Substitutions in a minibinder against a Mucorales lipid transfer protein

The starting design is a helical minibinder of 85 residues, set against the phosphatidylglycerol/phosphatidylinositol transfer protein of Mucorales. Each verdict on binding derives from a computed assessment of a modelled structure, with nothing measured.

Target: MLPSVFSLLLLLFSSVSARILTPGIFKRSTDLIEDCSDETYMVEIKNITLTPAFPEPGKDLLIEVEGELKERVEEGAEAQVTVKLGVVTLIRKTFDICKELKDNDFDVQCPISKGPLKITKTVKLPKEIPPGDFRVIVNAYNYDEADLACLRAHVDFRKKRPGLLRQD

Starting design: DDEKKEFLEFLKSFLEILENKKKQTPESINFMKEVKEAIREVEDMIERGSLDEELFKKIAQFIGEKMFEFFPFVLKEEKKKEKNQ

In silico complex, binder last:
């Protein structure tokens, strides 16, 4: 009678089919951005999505970030940004996070309450981005220097998008 | 020296893009002159076998800052974008 018990288990599994498809299943985190934060960081990033998946010079890029903020983000939070071409540093700047959120009209504004965090922004990439292997490093800190987030991005504009045509 | 050659190739590609812009402004014309000078300086450094890494870093950072001012953004722009001060 072991087959009868196995059949009952299969019937129970058929009742789980209602969980199979959610709208979020088909949204993948980008491979271009690595979360280098650890569990001590104030932001737990759940998902980063780029649309299109491979940024294209001269086109719109939709950036969606979903996460959880463990502690309130205050005025005085900073992001240290380094942009490299290969090993060559082009930009090393510190940004006032709250000022940038205000100046760029983000829906999220400081002080940022702990809890669920969703940031959506469309940016227009310049056509004038030359071919190059770009790396971006972002280290963000709250006003008291608590670790807020660590992100690394790698975008190689020397390569064609994966697809129909490649330049080898 | 491979990093200088890679940066030089980047600058030359950048200059070509800037020169082919449909609309030129006084700012874009000035930036093209700055890129041309950077090309000359890096070419000279390569030819001389220069070991002045601080000069090279200054050239690269100068071009990077001007690109940031001239172009509104790159990937991650909302975190590295800065209003011109």
């Amino acid at each position: 009678m072991l087959p009868s018990v196995f059949s009952l288990l299969l019937l129970l599994f058929s009742s789980v089919s209602a969980r199979i498809l959610t709208p979020g299943i088909f949204k993948r985190s980008t491979d271009l951005i690595e979360d280098c934060s650890d569990e001590t960081y104030m932001v737990e990033i759940k998902n980063i999505t780029l649309t299109p998946a491979f940024p294209e010079p001269g086109k719109d890029l939709l950036i969606e970030v979903e996460g959880e903020l463990k502690e309130r983000v205050e005025e005085g939070a900073e992001a240290q940004v380094t942009v490299k071409l290969g090993v060559v540093t082009l930009i090393r700047k510190t940004f006032d996070i709250c000022k940038e959120l205000k100046d760029n009209d983000f829906d999220v504004q400081c002080p940022i309450s702990k809890g669920p965090l969703k940031i959506t922004k469309t940016v227009k990439l310049p056509k004038e981005i030359p071919p190059g292997d770009f790396r971006v490093i972002v280290n963000a800190y709250n006003y008291d220097e608590a670790d807020l987030a660590c992100l690394r991005a790698h975008v190689d504009f020397r390569k064609k998008r994966p697809g129909l045509l490649r330049q080898d | 020296d491979d990093e200088k050659k890679e940066f030089l190739e980047f600058l030359k590609s950048f200059l070509e893009i800037l020169e082919n812009k449909k609309k030129q402004t006084p700012e874009s014309i000035n930036f093209m002159k700055e890129v041309k000078e950077a090309i000359r300086e890096v070419e000279d450094m390569i030819e001389r076998g220069s070991l002045d890494e601080e000069l090279f870093k200054k050239i690269a950072q100068f071009i990077g800052e001007k690109m940031f001012e001239f172009f509104p953004f790159v990937l991650k722009e909302e975190k590295k974008k800065e209003k011109n001060q």

The binder's first helix lies across target L85, V87, L90, F134 and the loop carrying E128, P130 and P131. Its third helix meets the strand residues V88, I91, K93, F95 and K124, and the same loop at P126 and E128. Each trial alters the template, meaning the best design so far, and is compared with it. Substituted positions are always the binder's.

1. A60, in the third helix, only grazes target V88, T89 and L90. What does A to I at position 60 do?

Prediction: The design comes out far behind. I60 rests against target V88 and L90, but the binder moves and its F56 loses V88. The branched side chain may need more room than this spot offers.

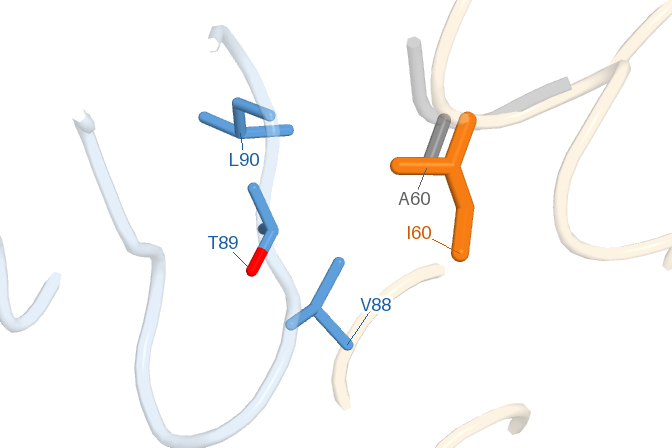
A to I at position 60 beside target V88, T89 and L90, with the old side chain gray, the new one orange and the target's residues blue. The close-ups each come from a single predicted structure, whose polar contacts are dashed; the text follows the consensus of the predictions, so the two can differ.

2. I17, in the first helix, lies against target E128 and P130. How does I to T at position 17 fare?

Prediction: It is computed to be unfavorable. The binder resettles, with T17 touching target E128 but not P130. A smaller, more polar residue probably covers the proline ring less well.

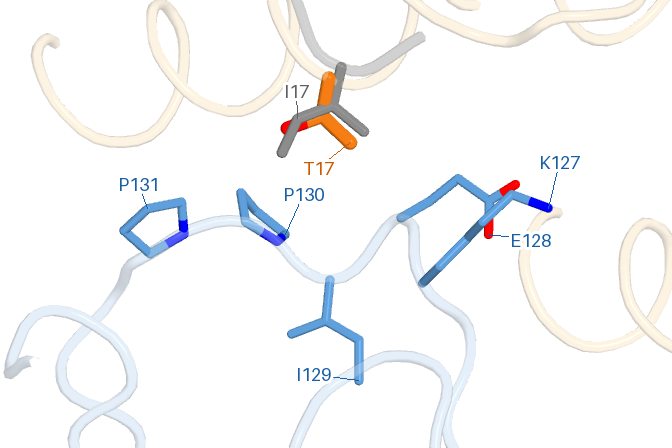
I to T at position 17, with the target loop from K127 to P131.

3. I17 touches target E128 and P130, and A60 skims V88, T89 and L90. What follows from I to L at position 17 together with A to I at position 60?

Prediction: The pair comes out behind. L17 keeps both loop contacts, and binder F14 gains target E128 in an altered placement. I60 again meets target V88 and L90 while binder F56 loses V88. The setback is smaller than with I60 alone, so leucine may partly compensate, though it is never tried by itself.

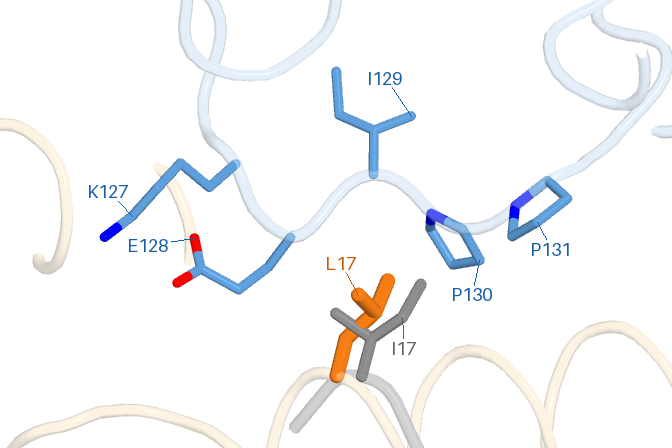
I to L at position 17, with the target loop from K127 to P131.

4. In the first helix, F7 touches target L90, and F10 sits among L85, P130 and F134. What about F to Y at both positions 7 and 10?

Prediction: The change is computed to be strongly unfavorable. Y10 keeps the same partners, while Y7 switches to target L85. As the binder moves, its F68 loses target F95, although its V74 gains a backbone hydrogen bond with K124 and its L75 reaches N104. Hydroxyl groups may suit this oily patch poorly, but neither substitution can be singled out.

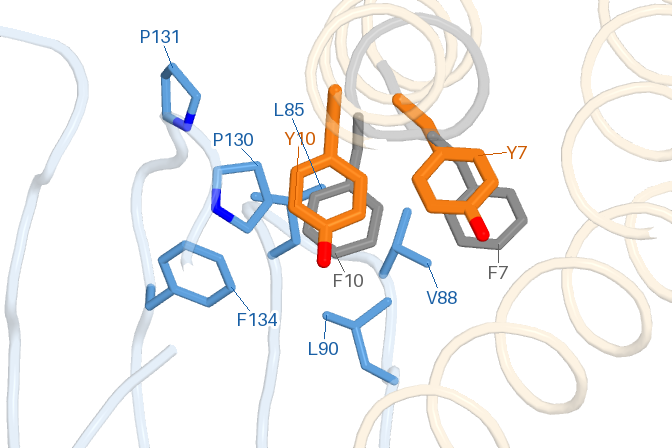
F to Y at positions 7 and 10, among target L85, V88, L90, P130, P131 and F134.

5. K21, in a binder loop, forms a salt bridge with target E128, while K80 in the third helix has no lasting contact. What is the effect of K to N at both positions 21 and 80?

Prediction: This design falls behind the template. The binder shifts, and neither asparagine holds on to the target. Losing the charge pair is a plausible cause, though position 80 may contribute.

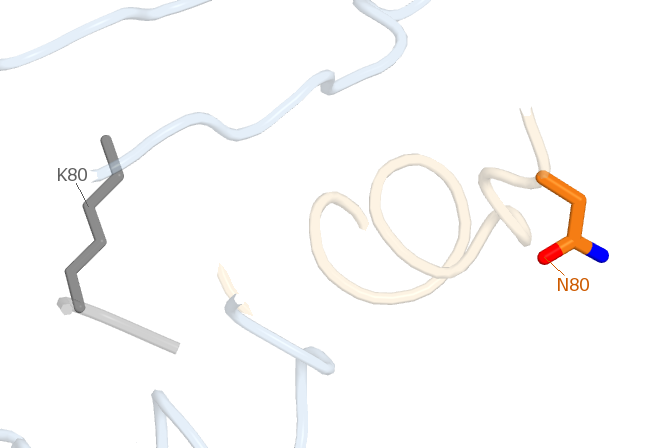
K to N at position 80, with the old binder overlaid on the new pose and no target residue near enough to draw.

6. F71, in the third helix, leans on target P126 and E128. How does F to Y at position 71 compare?

Prediction: It is computed to be unfavorable. Y71 keeps both contacts and adds a hydrogen bond to the backbone of target E128, with some movement of the binder. That bond may not repay the cost of taking the hydroxyl out of water.

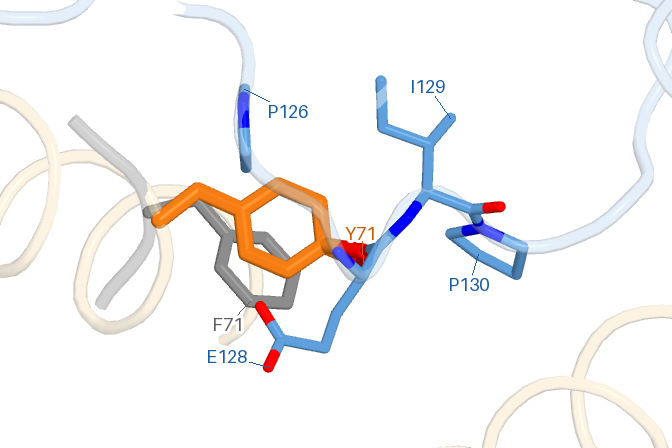
F to Y at position 71, beside target P126, E128, I129 and P130.

7. A60 brushes target V88, T89 and L90, and K83 in the third helix has no stable partner. What comes of A to Y at position 60 with K to L at position 83?

Prediction: The design comes out far behind. Its placement is too uncertain for contacts to be read. Crowding at position 60 would agree with the isoleucine trials, but L83 cannot be ruled out.

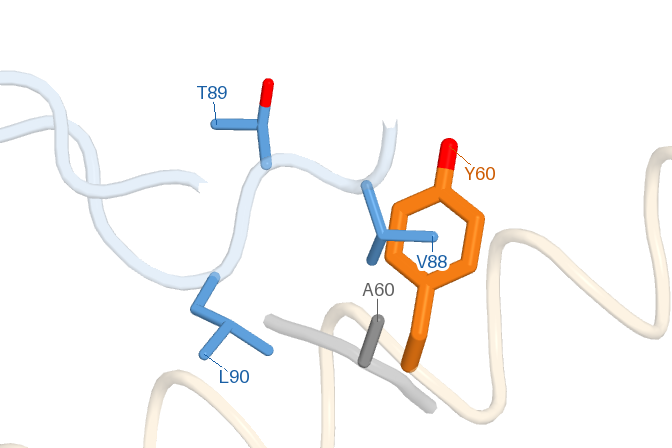
A to Y at position 60, near target V88, T89 and L90.

8. E3, at the start of the first helix, rests on target V87. Where does E to P at position 3 leave the design?

Prediction: It comes out ahead and becomes the template. The proline still touches target V87, and the binder settles differently: its F70 and V74 gain target E128, and its E78 forms a salt bridge with K124. Proline is well tolerated in a helix's first turn, and its nonpolar ring probably suits valine better than a charged side chain does.

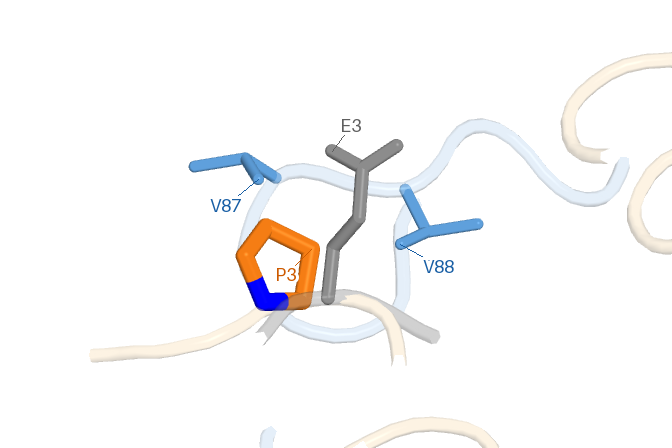
E to P at position 3, beside target V87 and V88.

9. F7 now only grazes target L85 and L90, and F14 in the same helix covers P130. What happens with F to M at position 7 and F to L at position 14?

Prediction: Together they are computed to be highly unfavorable. M7 meets target L85 and V88, and L14 stays on P130. The binder moves, and although its F73 gains target P126, its E65, F68 and F70 lose K93, F95 and E128 respectively. One or both rings may help hold the helices in position.

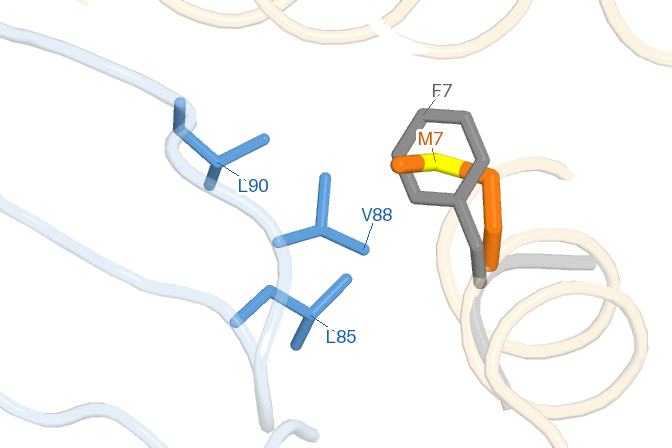
F to M at position 7, near target L85, V88 and L90.

10. Neither D1 at the binder's tip nor E9 in its first helix has a lasting target contact. What do D to M at position 1 and E to N at position 9 bring?

Prediction: The pair is computed to be favorable, and both substitutions join the template. Neither new residue engages the target, so contacts do not explain the gain. Two negative charges are removed, but whether that matters is unknown.

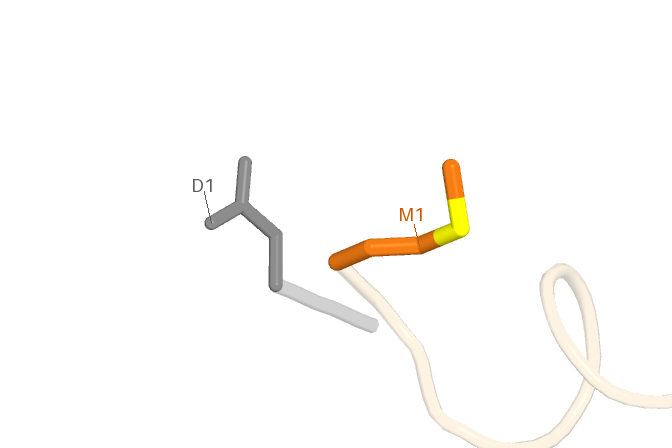
D to M at position 1, with no target residue close enough to show.

11. E16, in the first helix, has no regular target partner, while V74 in the third touches target E128. How do E to Y at position 16 and V to A at position 74 fare?

Prediction: They leave the design far behind. Neither new residue keeps a target contact. In the altered placement, binder K21 loses its salt bridge and binder F71 loses target E128 and I129, while binder S13 and L75 gain P130 and V123 respectively. Shortening V74 may loosen the hold on the loop, though Y16 could share responsibility.

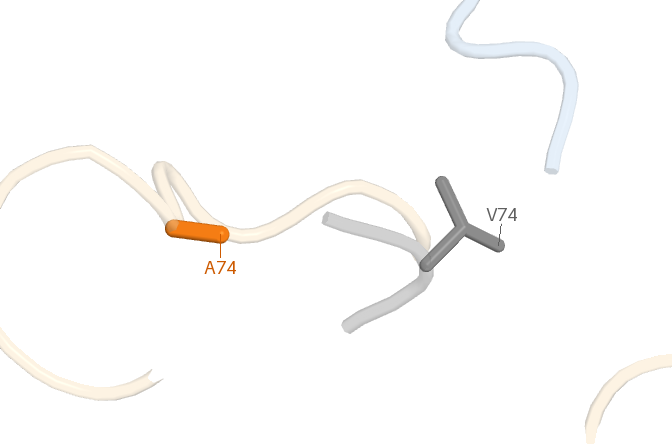
V to A at position 74, with the old binder superimposed on the new pose and no target residue within drawing range.

12. F14 covers target P130, and F71 now touches P126, E128 and I129. What results from F to W at position 14 with F to H at position 71?

Prediction: The computed effect is strongly unfavorable. W14 stays on target P130, but H71 merely brushes P126. The binder shifts, its V74 losing target E128 and its L75 and E78 losing K124. As with tyrosine, a more polar ring may fit poorly at position 71, although tryptophan's bulk could also matter.

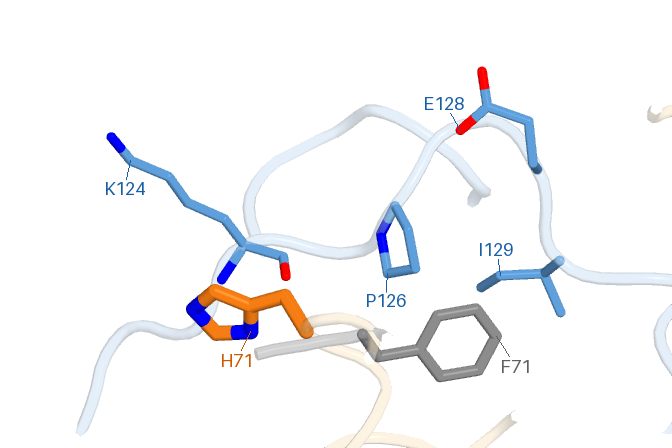
F to H at position 71, with target K124, P126, E128 and I129.

13. E6, in the first helix, lightly touches target G86, D133 and R158, and F70 in the third lies against E128. What about E to D at position 6 and F to R at position 70?

Prediction: The design comes out well behind, by a wide margin. Neither new residue holds a contact, so arginine finds no salt bridge with target E128. Binder F71, V74 and L75 slip from target I129, E128 and K124 respectively. The lost ring may have braced this region, but the two effects cannot be separated.

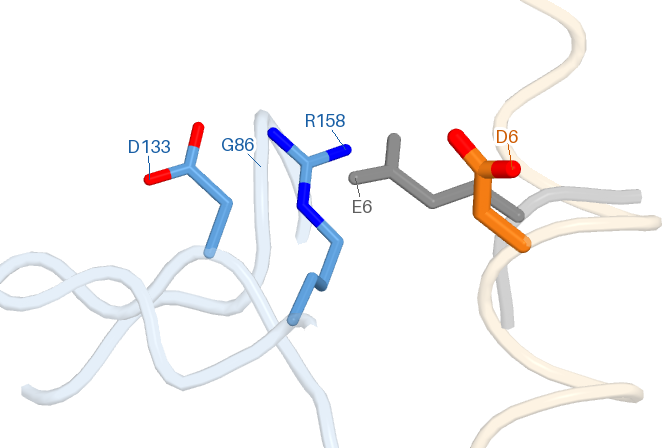
E to D at position 6, near target G86, D133 and R158.

14. F56, in the third helix, sits against target V88. What does F to Y at position 56 do?

Prediction: This single substitution is computed to be strongly unfavorable. Y56 still touches target V88, but the binder moves. Its M67 gains target P130, while its F71, V74 and L75 lose I129, E128 and K124 respectively. The hydroxyl may be hard to accommodate, disturbing contacts farther along the helix.

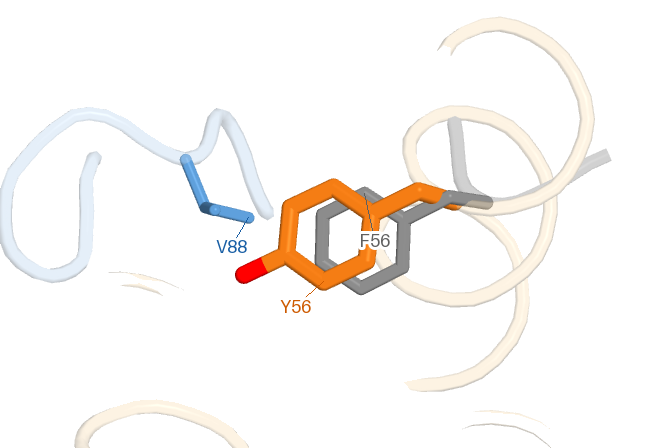
F to Y at position 56, beside target V88.

15. K21 pairs with target E128. How does K to R at position 21 compare?

Prediction: It comes out about level, and the template keeps lysine. R21 preserves the salt bridge and also lies against target E128. Either positive side chain appears to serve.

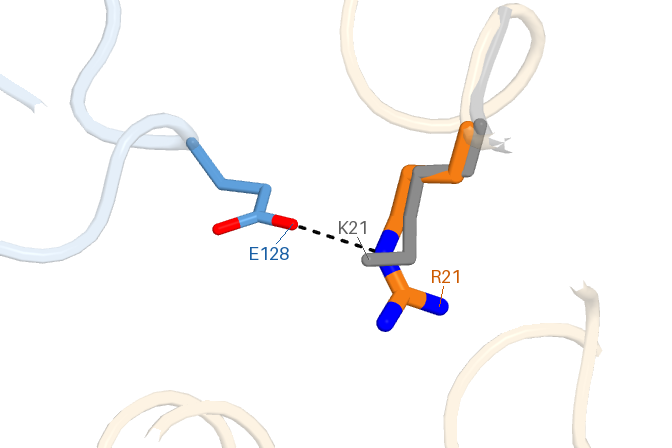
K to R at position 21, beside target E128.

16. E53, in the third helix, has no persistent target contact, and V74 touches target E128. What follows from E to Y at position 53 with V to A at position 74?

Prediction: The pair lands far behind. Y53 finds no partner, and A74 only skims target E128. Both designs containing A74 fare badly, which suggests that valine's bulk matters, although each also carries a new tyrosine.

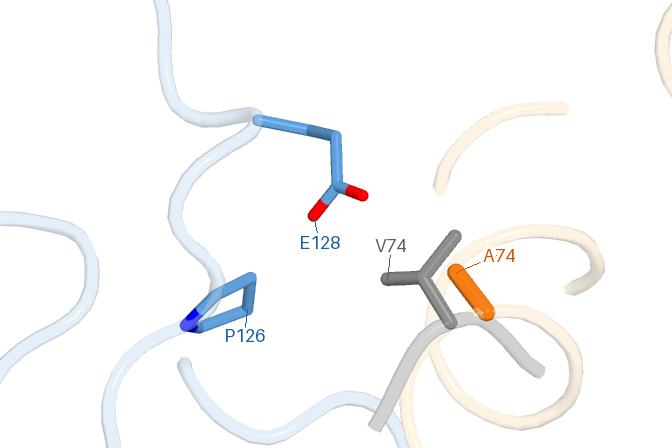
V to A at position 74, near target P126 and E128.

The best design overall comes from trial 10. It carries D to M at position 1, E to P at position 3 and E to N at position 9, and comes out ahead of the start with a confidently predicted interface.

Final design: MDPKKEFLNFLKSFLEILENKKKQTPESINFMKEVKEAIREVEDMIERGSLDEELFKKIAQFIGEKMFEFFPFVLKEEKKKEKNQ

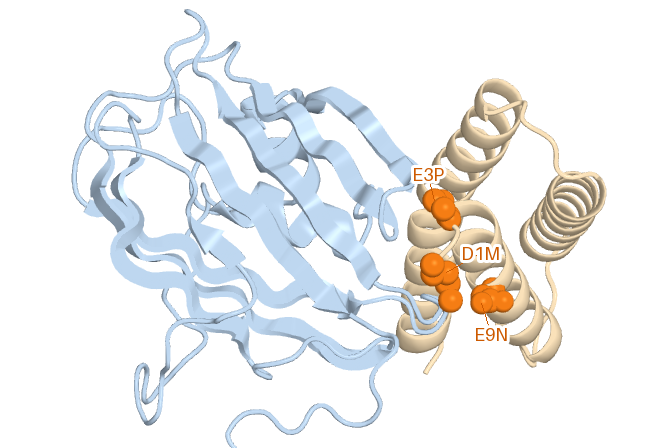
The final complex, with the target pale blue, the binder pale orange and the side chains that differ from the start as orange spheres.

The predictions favor nonpolar cover on the target's strands: proline at binder position 3 against V87, and phenylalanine at 10 against L85, P130 and F134, at 56 against V88, and at 68 against I91, K93 and F95. Position 7 is best left as phenylalanine and position 60 as small alanine, among the residues tried.

Along the target loop from P126 to P131, the favored binder has phenylalanines at 14, 70 and 71 and aliphatic side chains at 17, 74 and 75, though several of these are tested only in pairs, and 68 and 75 not at all. Lysine or arginine at binder position 21 pairs with target E128, and glutamate at 78 pairs with target K124, despite also lying near the like-charged E128.

The predictions argue against tyrosine at binder positions 56 and 71, threonine at 17 and added bulk at 60. More tentatively, they discourage trimming position 74 or removing the positive charge at 21.